Interviewer: What is the target, and where does the binder sit on it?

Designer: The target is a bacterial EthD domain-containing protein. The site combines a helical stretch, a loop and the strand that follows, and the binder is a helical minibinder of 84 residues. All structures and binding effects here are computed, and none has been tested experimentally.

Interviewer: The target sequence is: MINVSILYPYSATARFDFDYYLQQHMPLASKLLAPALLDMRVEKGISGSQPGSSPNFTALCQLQFESVESFLAAFMPIAGQLQGDIANFTDITPQIQFSEILLG

The starting binder is: SRAARIRRRLEKKVRKKMEKLLRELEAKGDPGANRYKQLAFQAKMDIQMAGQLAELPLDPKYLKEVFDEMYEQLDKEIMDYLSQ

Predicted starting complex, target first:
């Protein structure tokens, strides 16, 4: 089991349209990545570890797949649709991380 | 490493293709089109993902196939856009 994290770094001047993200982008992602996509979680950053600090990430998306290979098999045929849609809700370049799920 | 060389090759191909796209759009007088923004994000994501995948213990032959497919998709989208 692996987790694909899509992380949108915080910037005071960056745009992130949560309405489009939740109403358009994420439903599209869920549809296009089925049935390989096992779970989806979206998080809005609140703060960093210091009181009153800005969050490290404006938004976080966590996607679960059986393996990196199962993710790539589902994602590569439709990568252009999902990656191209990013400009419609943000000018932030997301960071991607692949993680093995050890507990959860 | 072999994975690092494959990644750098993809990165060069993507950057060259995006530079060519930008020059052709400037010649047409069509800067800042929404479609260009979408293709630019796709290209940035391809380069970043290639760097991430190159660090994983994946078969280099499989990795090259994935990277070739990434580039082919971007190239097709750009060629389709320029033909409009």
């Amino acid at each position: 089991m692996i987790n694909v994290s899509i992380l949108y770094p915080y910037s005071a001047t960056a745009r992130f349209d949560f309405d489009y993200y939740l109403q358009q982008h994420m439903p599209l992602a869920s549809k296009l990545l089925a049935p390989a996509l096992l779970d989806m979680r979206v998080e809005k950053g609140i703060s960093g570890s210091q009181p009153g600090s800005s969050p490290n990430f404006t938004a976080l998306c966590q996607l679960q797949f059986e393996s990196v290979e199962s993710f790539l098999a589902a994602f590569m045929p439709i990568a252009g649709q999902l990656q191209g849609d990013i400009a419609n809700f943000t000018d932030i370049t997301p960071q991607i991380q692949f993680s093995e799920i050890l507990l959860g | 490493s072999r994975a690092a060389r494959i990644r750098r090759r993809l990165e060069k191909k993507v950057r060259k293709k995006m530079e060519k796209l930008l020059r052709e759009l400037e010649a047409k007088g069509d800067p800042g089109a929404n479609r260009y923004k979408q293709l630019a994000f796709q290209a940035k994501m391809d380069i970043q993902m290639a760097g991430q995948l190159a660090e994983l213990p994946l078969d280099p032959k499989y990795l090259k196939e994935v990277f070739d497919e990434m580039y082919e998709q971007l190239d097709k989208e750009i060629m389709d856009y320029l033909s409009q």

Each variant is compared with the incumbent, the best design so far. What happens with binder Gln48 to Phe, in helix 2?

Designer: It ranks lower. Gln48 hydrogen-bonds to the backbone of target Pro94 and Ile96, where the loop runs into the strand. A phenyl ring cannot make those bonds and may be too bulky here, but the variant's pose is too uncertain to show what it does.

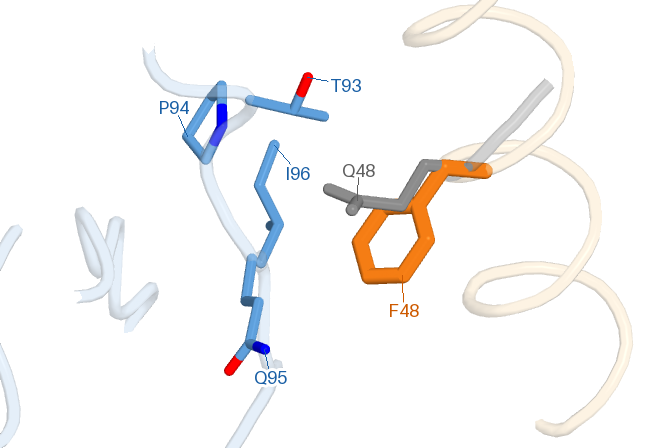
Binder Gln48 to Phe near target Pro94 and Ile96, with the old side chain gray, the new one orange and target residues blue. Each close-up shows one of several predicted models, with close polar atoms joined by dashes; the text follows the consensus of the predictions, so the two can differ.

Interviewer: And binder Tyr62 to Pro, in helix 3?

Designer: Predicted affinity decreases. Tyrosine rests against target Glu69 and Leu72, while proline makes no lasting contact. Proline also lacks a backbone NH and could disturb the helix.

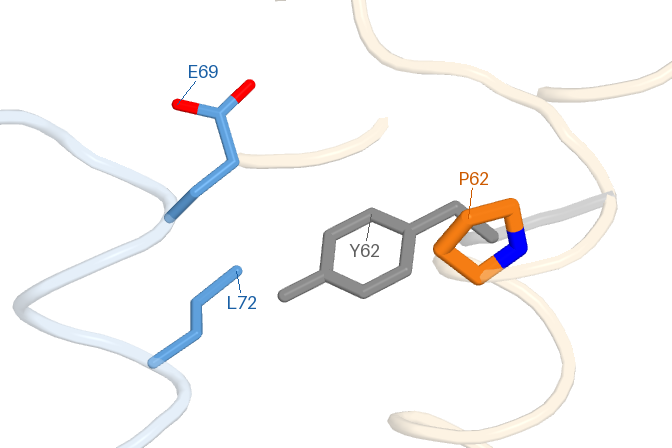
Binder Tyr62 to Pro, with target Glu69 and Leu72.

Interviewer: What about binder Gln48 to Arg?

Designer: It ranks about level with the incumbent. Arginine keeps the hydrogen bond to target Pro94, loses the one to Ile96 and lies against Thr93. A flexible polar side chain seems acceptable where the rigid ring is not.

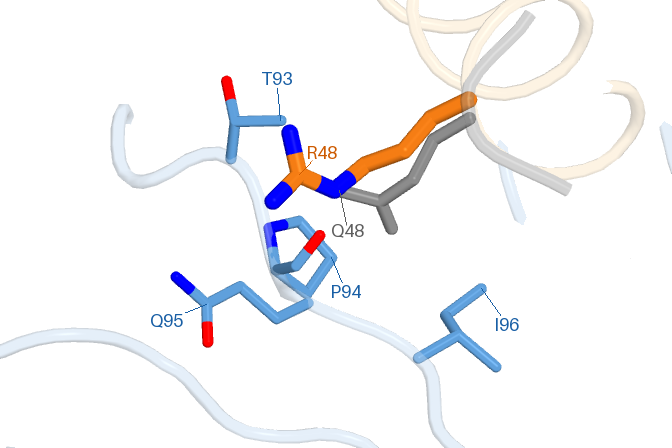
Binder Gln48 to Arg, with target Thr93, Pro94, Gln95 and Ile96.

Interviewer: A turn along the same helix, how does Gln52 to Tyr fare?

Designer: That swap is predicted to weaken binding. Tyrosine still hydrogen-bonds to the backbone of target Ile96, but packs against that residue instead of target Phe98. Binder Gln48 also loses its bond to Ile96. Since the Arg48 variant tolerates that loss, the missing Phe98 contact or the ring's bulk is the likelier cause.

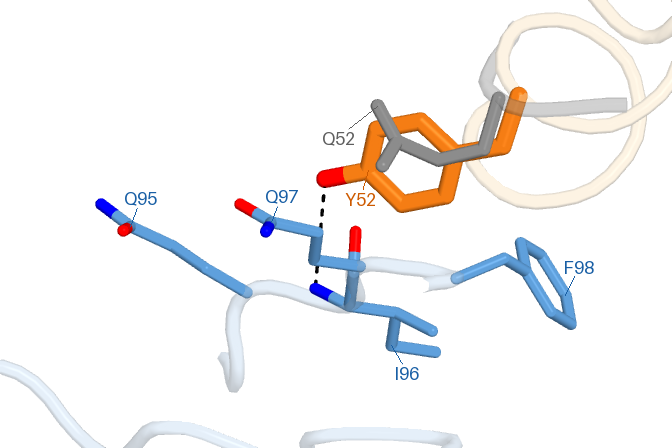
Binder Gln52 to Tyr beside the target strand from Gln95 to Phe98.

Interviewer: What does Leu56 to Glu do, in the binder loop after helix 2?

Designer: It scores far below the incumbent. Leucine covers target Val68 and Phe98, a hydrophobic patch. The variant cannot be placed reliably, so the reason is an inference: a carboxylate would be costly to bury on that surface.

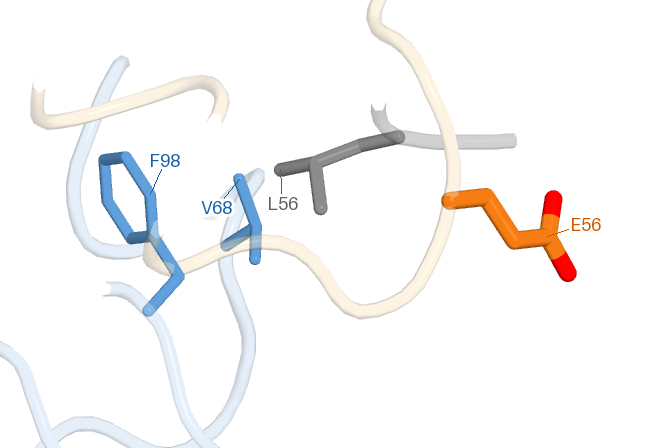
Binder Leu56 to Glu, laid onto the earlier design's pose, with target Val68 and Phe98.

Interviewer: And Ala33 to Ser, in the binder loop before helix 2?

Designer: Predicted affinity increases greatly, and this becomes the incumbent. Neither residue makes a consistent contact with the target, so the interface doesn't explain the gain. Serine can cap the start of a helix and might steady helix 2, but that is conjecture.

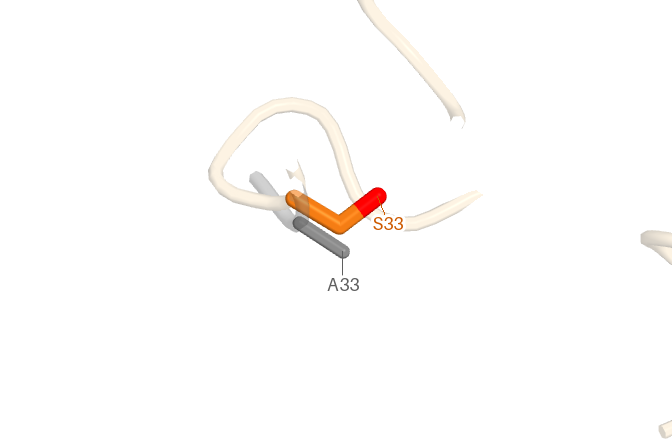
Binder Ala33 to Ser, with no target residue near enough to be drawn.

Interviewer: With Ser33 in place, what about binder Tyr62 to Ile?

Designer: The variant ranks lower. The contacts with target Glu69 and Leu72 disappear, although binder Met45 gains one with target Ile86. Isoleucine fits a helix better than proline, yet both lose ground, which suggests that tyrosine's reach to the target matters.

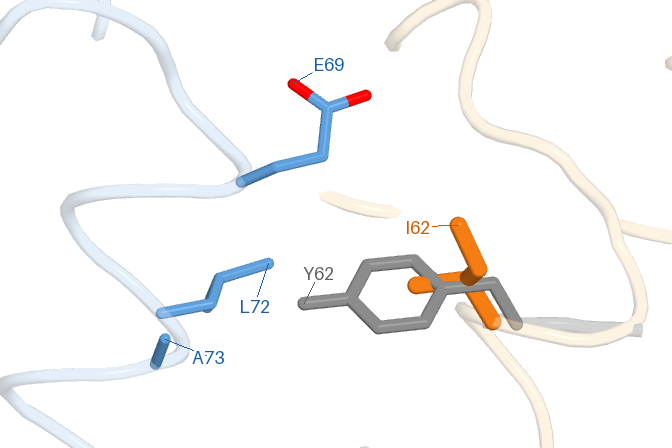
Binder Tyr62 to Ile, with target Glu69, Leu72 and Ala73.

Interviewer: How about binder Asn34 to Leu, at the start of helix 2?

Designer: It scores above the incumbent and is carried forward with Ser33. Asparagine has no stable contact, whereas leucine grazes target Ala87 and Asn88. Binder Met45 also gains packing against target Ile86, and binder Gln48 against target Ile96. Leucine favors helices and suits alanine's methyl group, so it may help seat the whole helix.

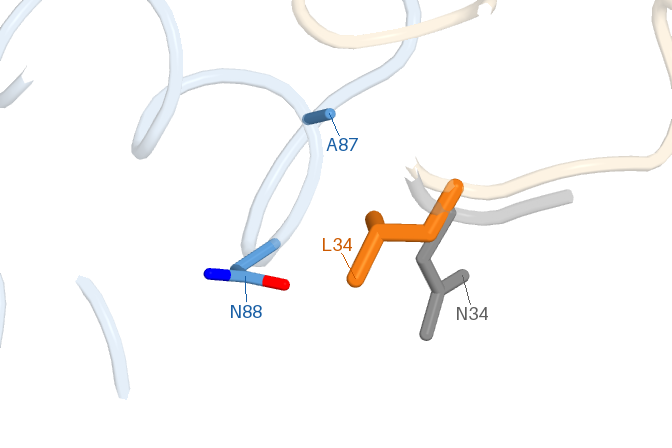
Binder Asn34 to Leu, with target Ala87 and Asn88.

Interviewer: What comes of binder Asp46 to Glu, midway along that helix?

Designer: Predicted affinity is essentially unchanged, so Asp46 stays. Aspartate hydrogen-bonds to target Gln83, while the longer glutamate only brushes Gln83 and Ala79. Binder Gln48 also stops packing against target Ile96. Neither lost interaction appears decisive.

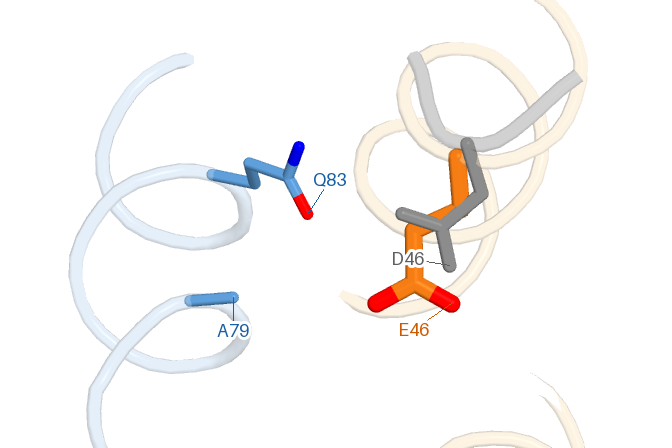
Binder Asp46 to Glu, with target Ala79 and Gln83.

Interviewer: And binder Phe41 to Ile, also in helix 2?

Designer: This is predicted to strengthen binding, and Ile41 joins Ser33 and Leu34 in the incumbent. Phenylalanine spreads over target Ile86, Ala87, Asp91, Ile92 and Pro94, and isoleucine keeps just Ile86 and Ala87. However, binder Leu34 now settles against target Ala87, and binder Gln38 hydrogen-bonds to the backbone of target Gly84. The smaller side chain may let this end of the helix fit more closely.

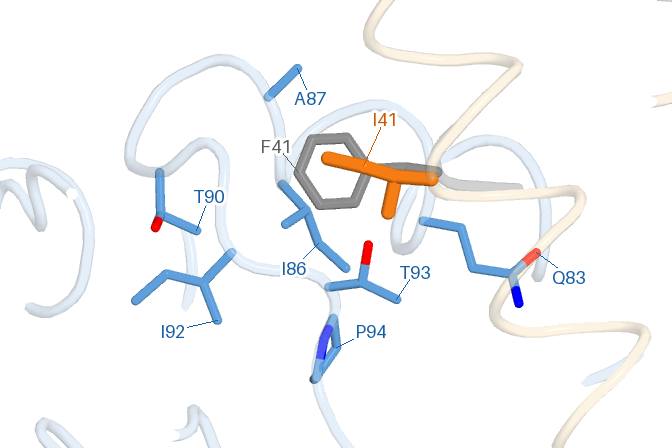
Binder Phe41 to Ile, with target residues including Ile86, Ala87, Ile92 and Pro94.

Interviewer: Over in binder helix 3, what does Val66 to Gly do?

Designer: Predicted affinity decreases sharply. Valine sits against target Leu72 and Met76, while glycine hardly reaches Met76. Removing the side chain probably leaves a gap in the hydrophobic packing, and glycine may loosen the helix too.

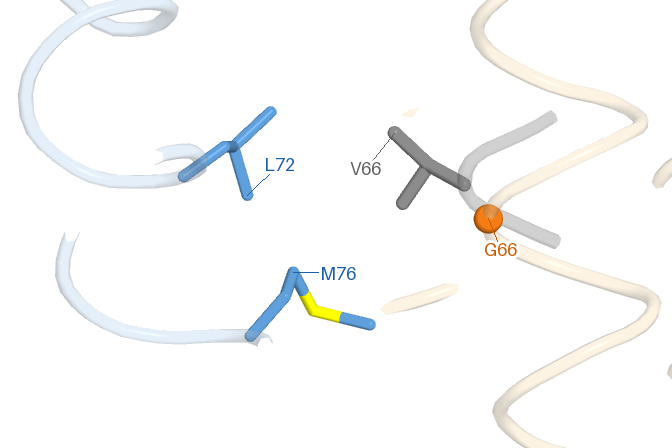
Binder Val66 to Gly, with target Leu72 and Met76.

Interviewer: What about binder Met45 to Tyr, in helix 2?

Designer: It ranks lower. Methionine nestles among target Gln83, Ile86, Pro94 and Ile96. Tyrosine keeps all of these and adds target Phe75, so lost contacts cannot explain the result. Perhaps a flexible chain fits this space better than a stiff ring with a polar tip.

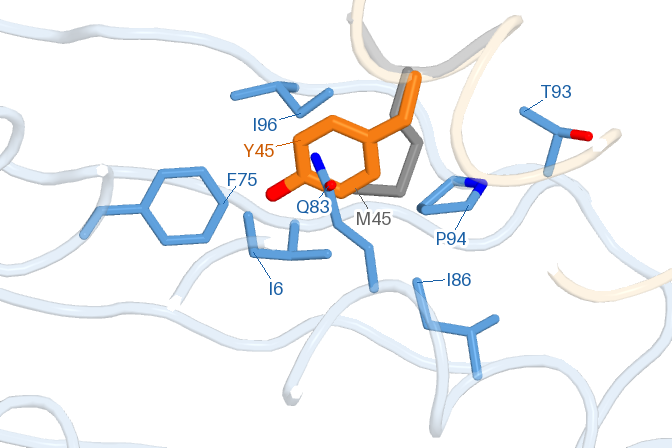
Binder Met45 to Tyr, with target residues including Phe75, Gln83, Ile86, Pro94 and Ile96.

Interviewer: How does binder Leu34 to Met compare?

Designer: The two score about alike, and leucine stays. Either one lies against target Ala87, so both of these helix-friendly hydrophobic residues seem to serve.

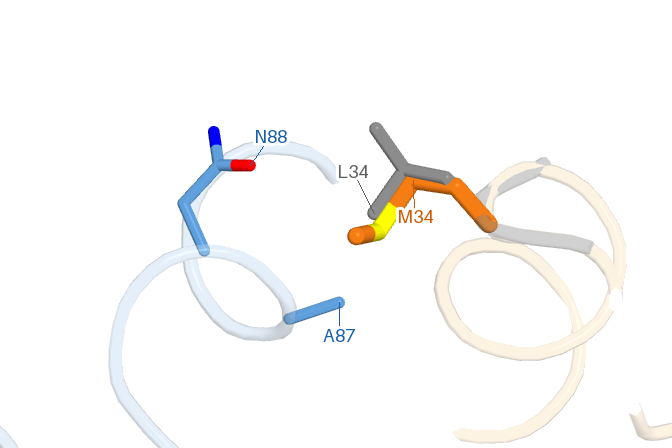
Binder Leu34 to Met, with target Ala87 and Asn88.

Interviewer: And binder Gln48 to Asn?

Designer: Predicted binding hardly changes, and Gln48 is kept. Glutamine bonds to the backbone of target Pro94 and Ile96 and leans on Gln95, while the shorter asparagine holds no regular contact. Those hydrogen bonds therefore look dispensable in this incumbent. That makes bulk or hydrophobicity a better explanation for the earlier phenylalanine result, though the surrounding design has since changed.

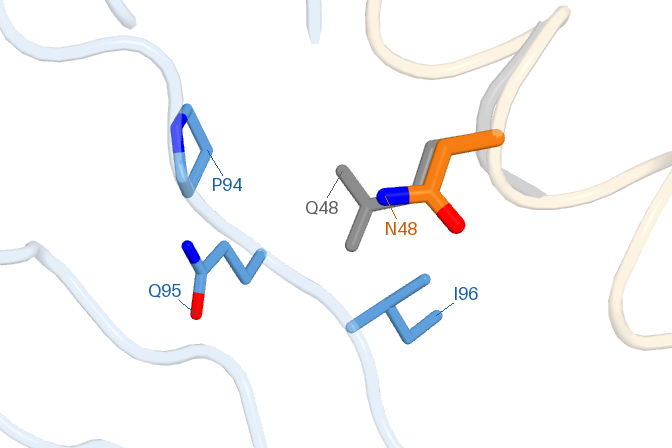
Binder Gln48 to Asn, with target Pro94, Gln95 and Ile96.

Interviewer: What happens with binder Gln73 to Phe, in helix 3?

Designer: It ranks roughly even, so the incumbent stands. Glutamine skims target Met76 and Gly80. The ring packs against Gly80, and binder Gln42 gains a hydrogen bond to target Gln83. The position may be too peripheral for extra packing to help.

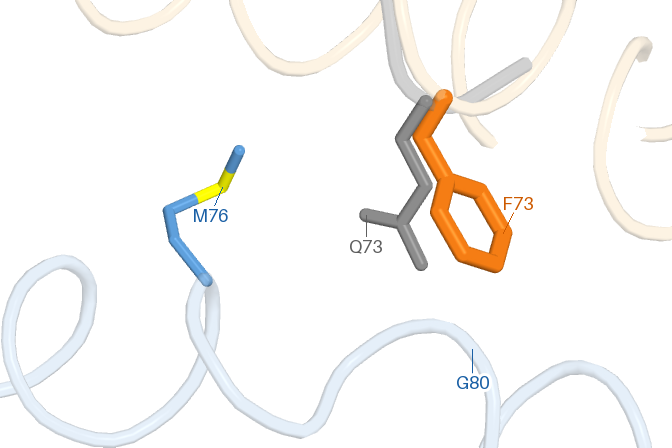
Binder Gln73 to Phe, with target Met76 and Gly80.

Interviewer: And Pro31 to Lys, in the binder loop before helix 2?

Designer: Predicted affinity holds about steady, and proline stays. Neither residue engages the target consistently, which may be why the swap is tolerated. Binder Met70 loses its contact with target Met76 at no evident cost.

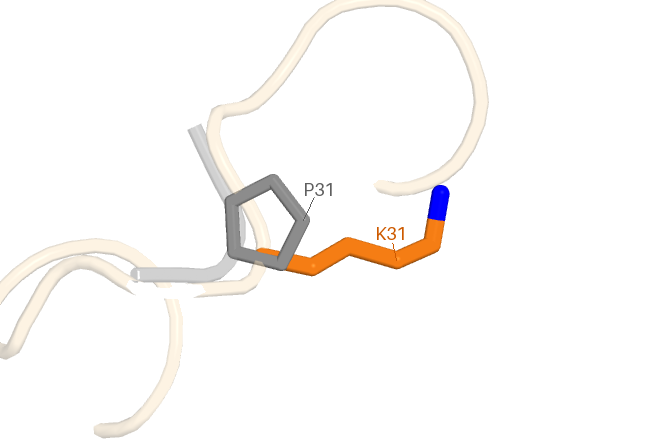
Binder Pro31 to Lys, with no target residue close enough to show.

Interviewer: Which design comes out best overall?

Designer: The one combining Ala33 to Ser, Asn34 to Leu and Phe41 to Ile. It ranks far higher than the start, and its interface is predicted with confidence.

Its sequence is: SRAARIRRRLEKKVRKKMEKLLRELEAKGDPGSLRYKQLAIQAKMDIQMAGQLAELPLDPKYLKEVFDEMYEQLDKEIMDYLSQ

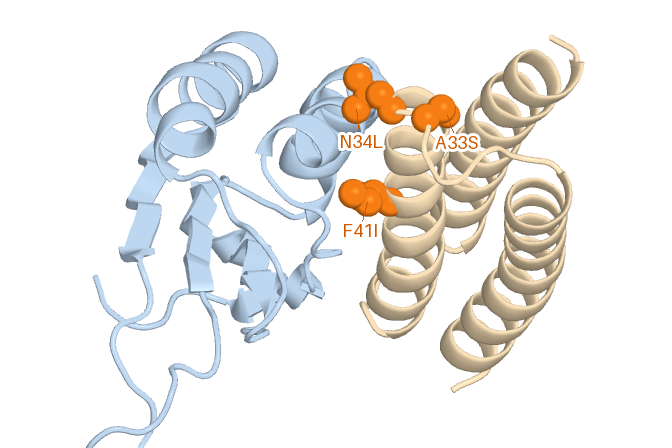
The final complex, with the target pale blue, the binder pale orange and side chains that differ from the start as orange spheres.

Interviewer: So what does this target want from a binder?

Designer: The predictions favor a well-fitted hydrophobic face. Binder Leu56 covers target Val68 and Phe98, binder Val66 meets target Leu72 and Met76, and the long aromatic Tyr62 reaches target Glu69 and Leu72. In helix 2, they favor flexible Met45 against target Ile86, Pro94 and Ile96, compact Ile41 against target Ile86 and Ala87, and leucine or methionine at binder position 34. Binder Met49 and Leu53 extend this face, though no swap tests them.

Among the binder's polar residues, the predictions favor Gln52 along the target strand and Ser33 outside the interface. Position 48 accepts glutamine, arginine or asparagine, and the swaps at 31, 46 and 73 make little difference.

The changes predicted to be most costly are a negative charge at binder position 56 and glycine at 66. The predictions also argue against proline or isoleucine at 62, phenylalanine at 41 or 48, and tyrosine at 45 or 52. Along helix 2, a close fit appears to matter more than a large side chain.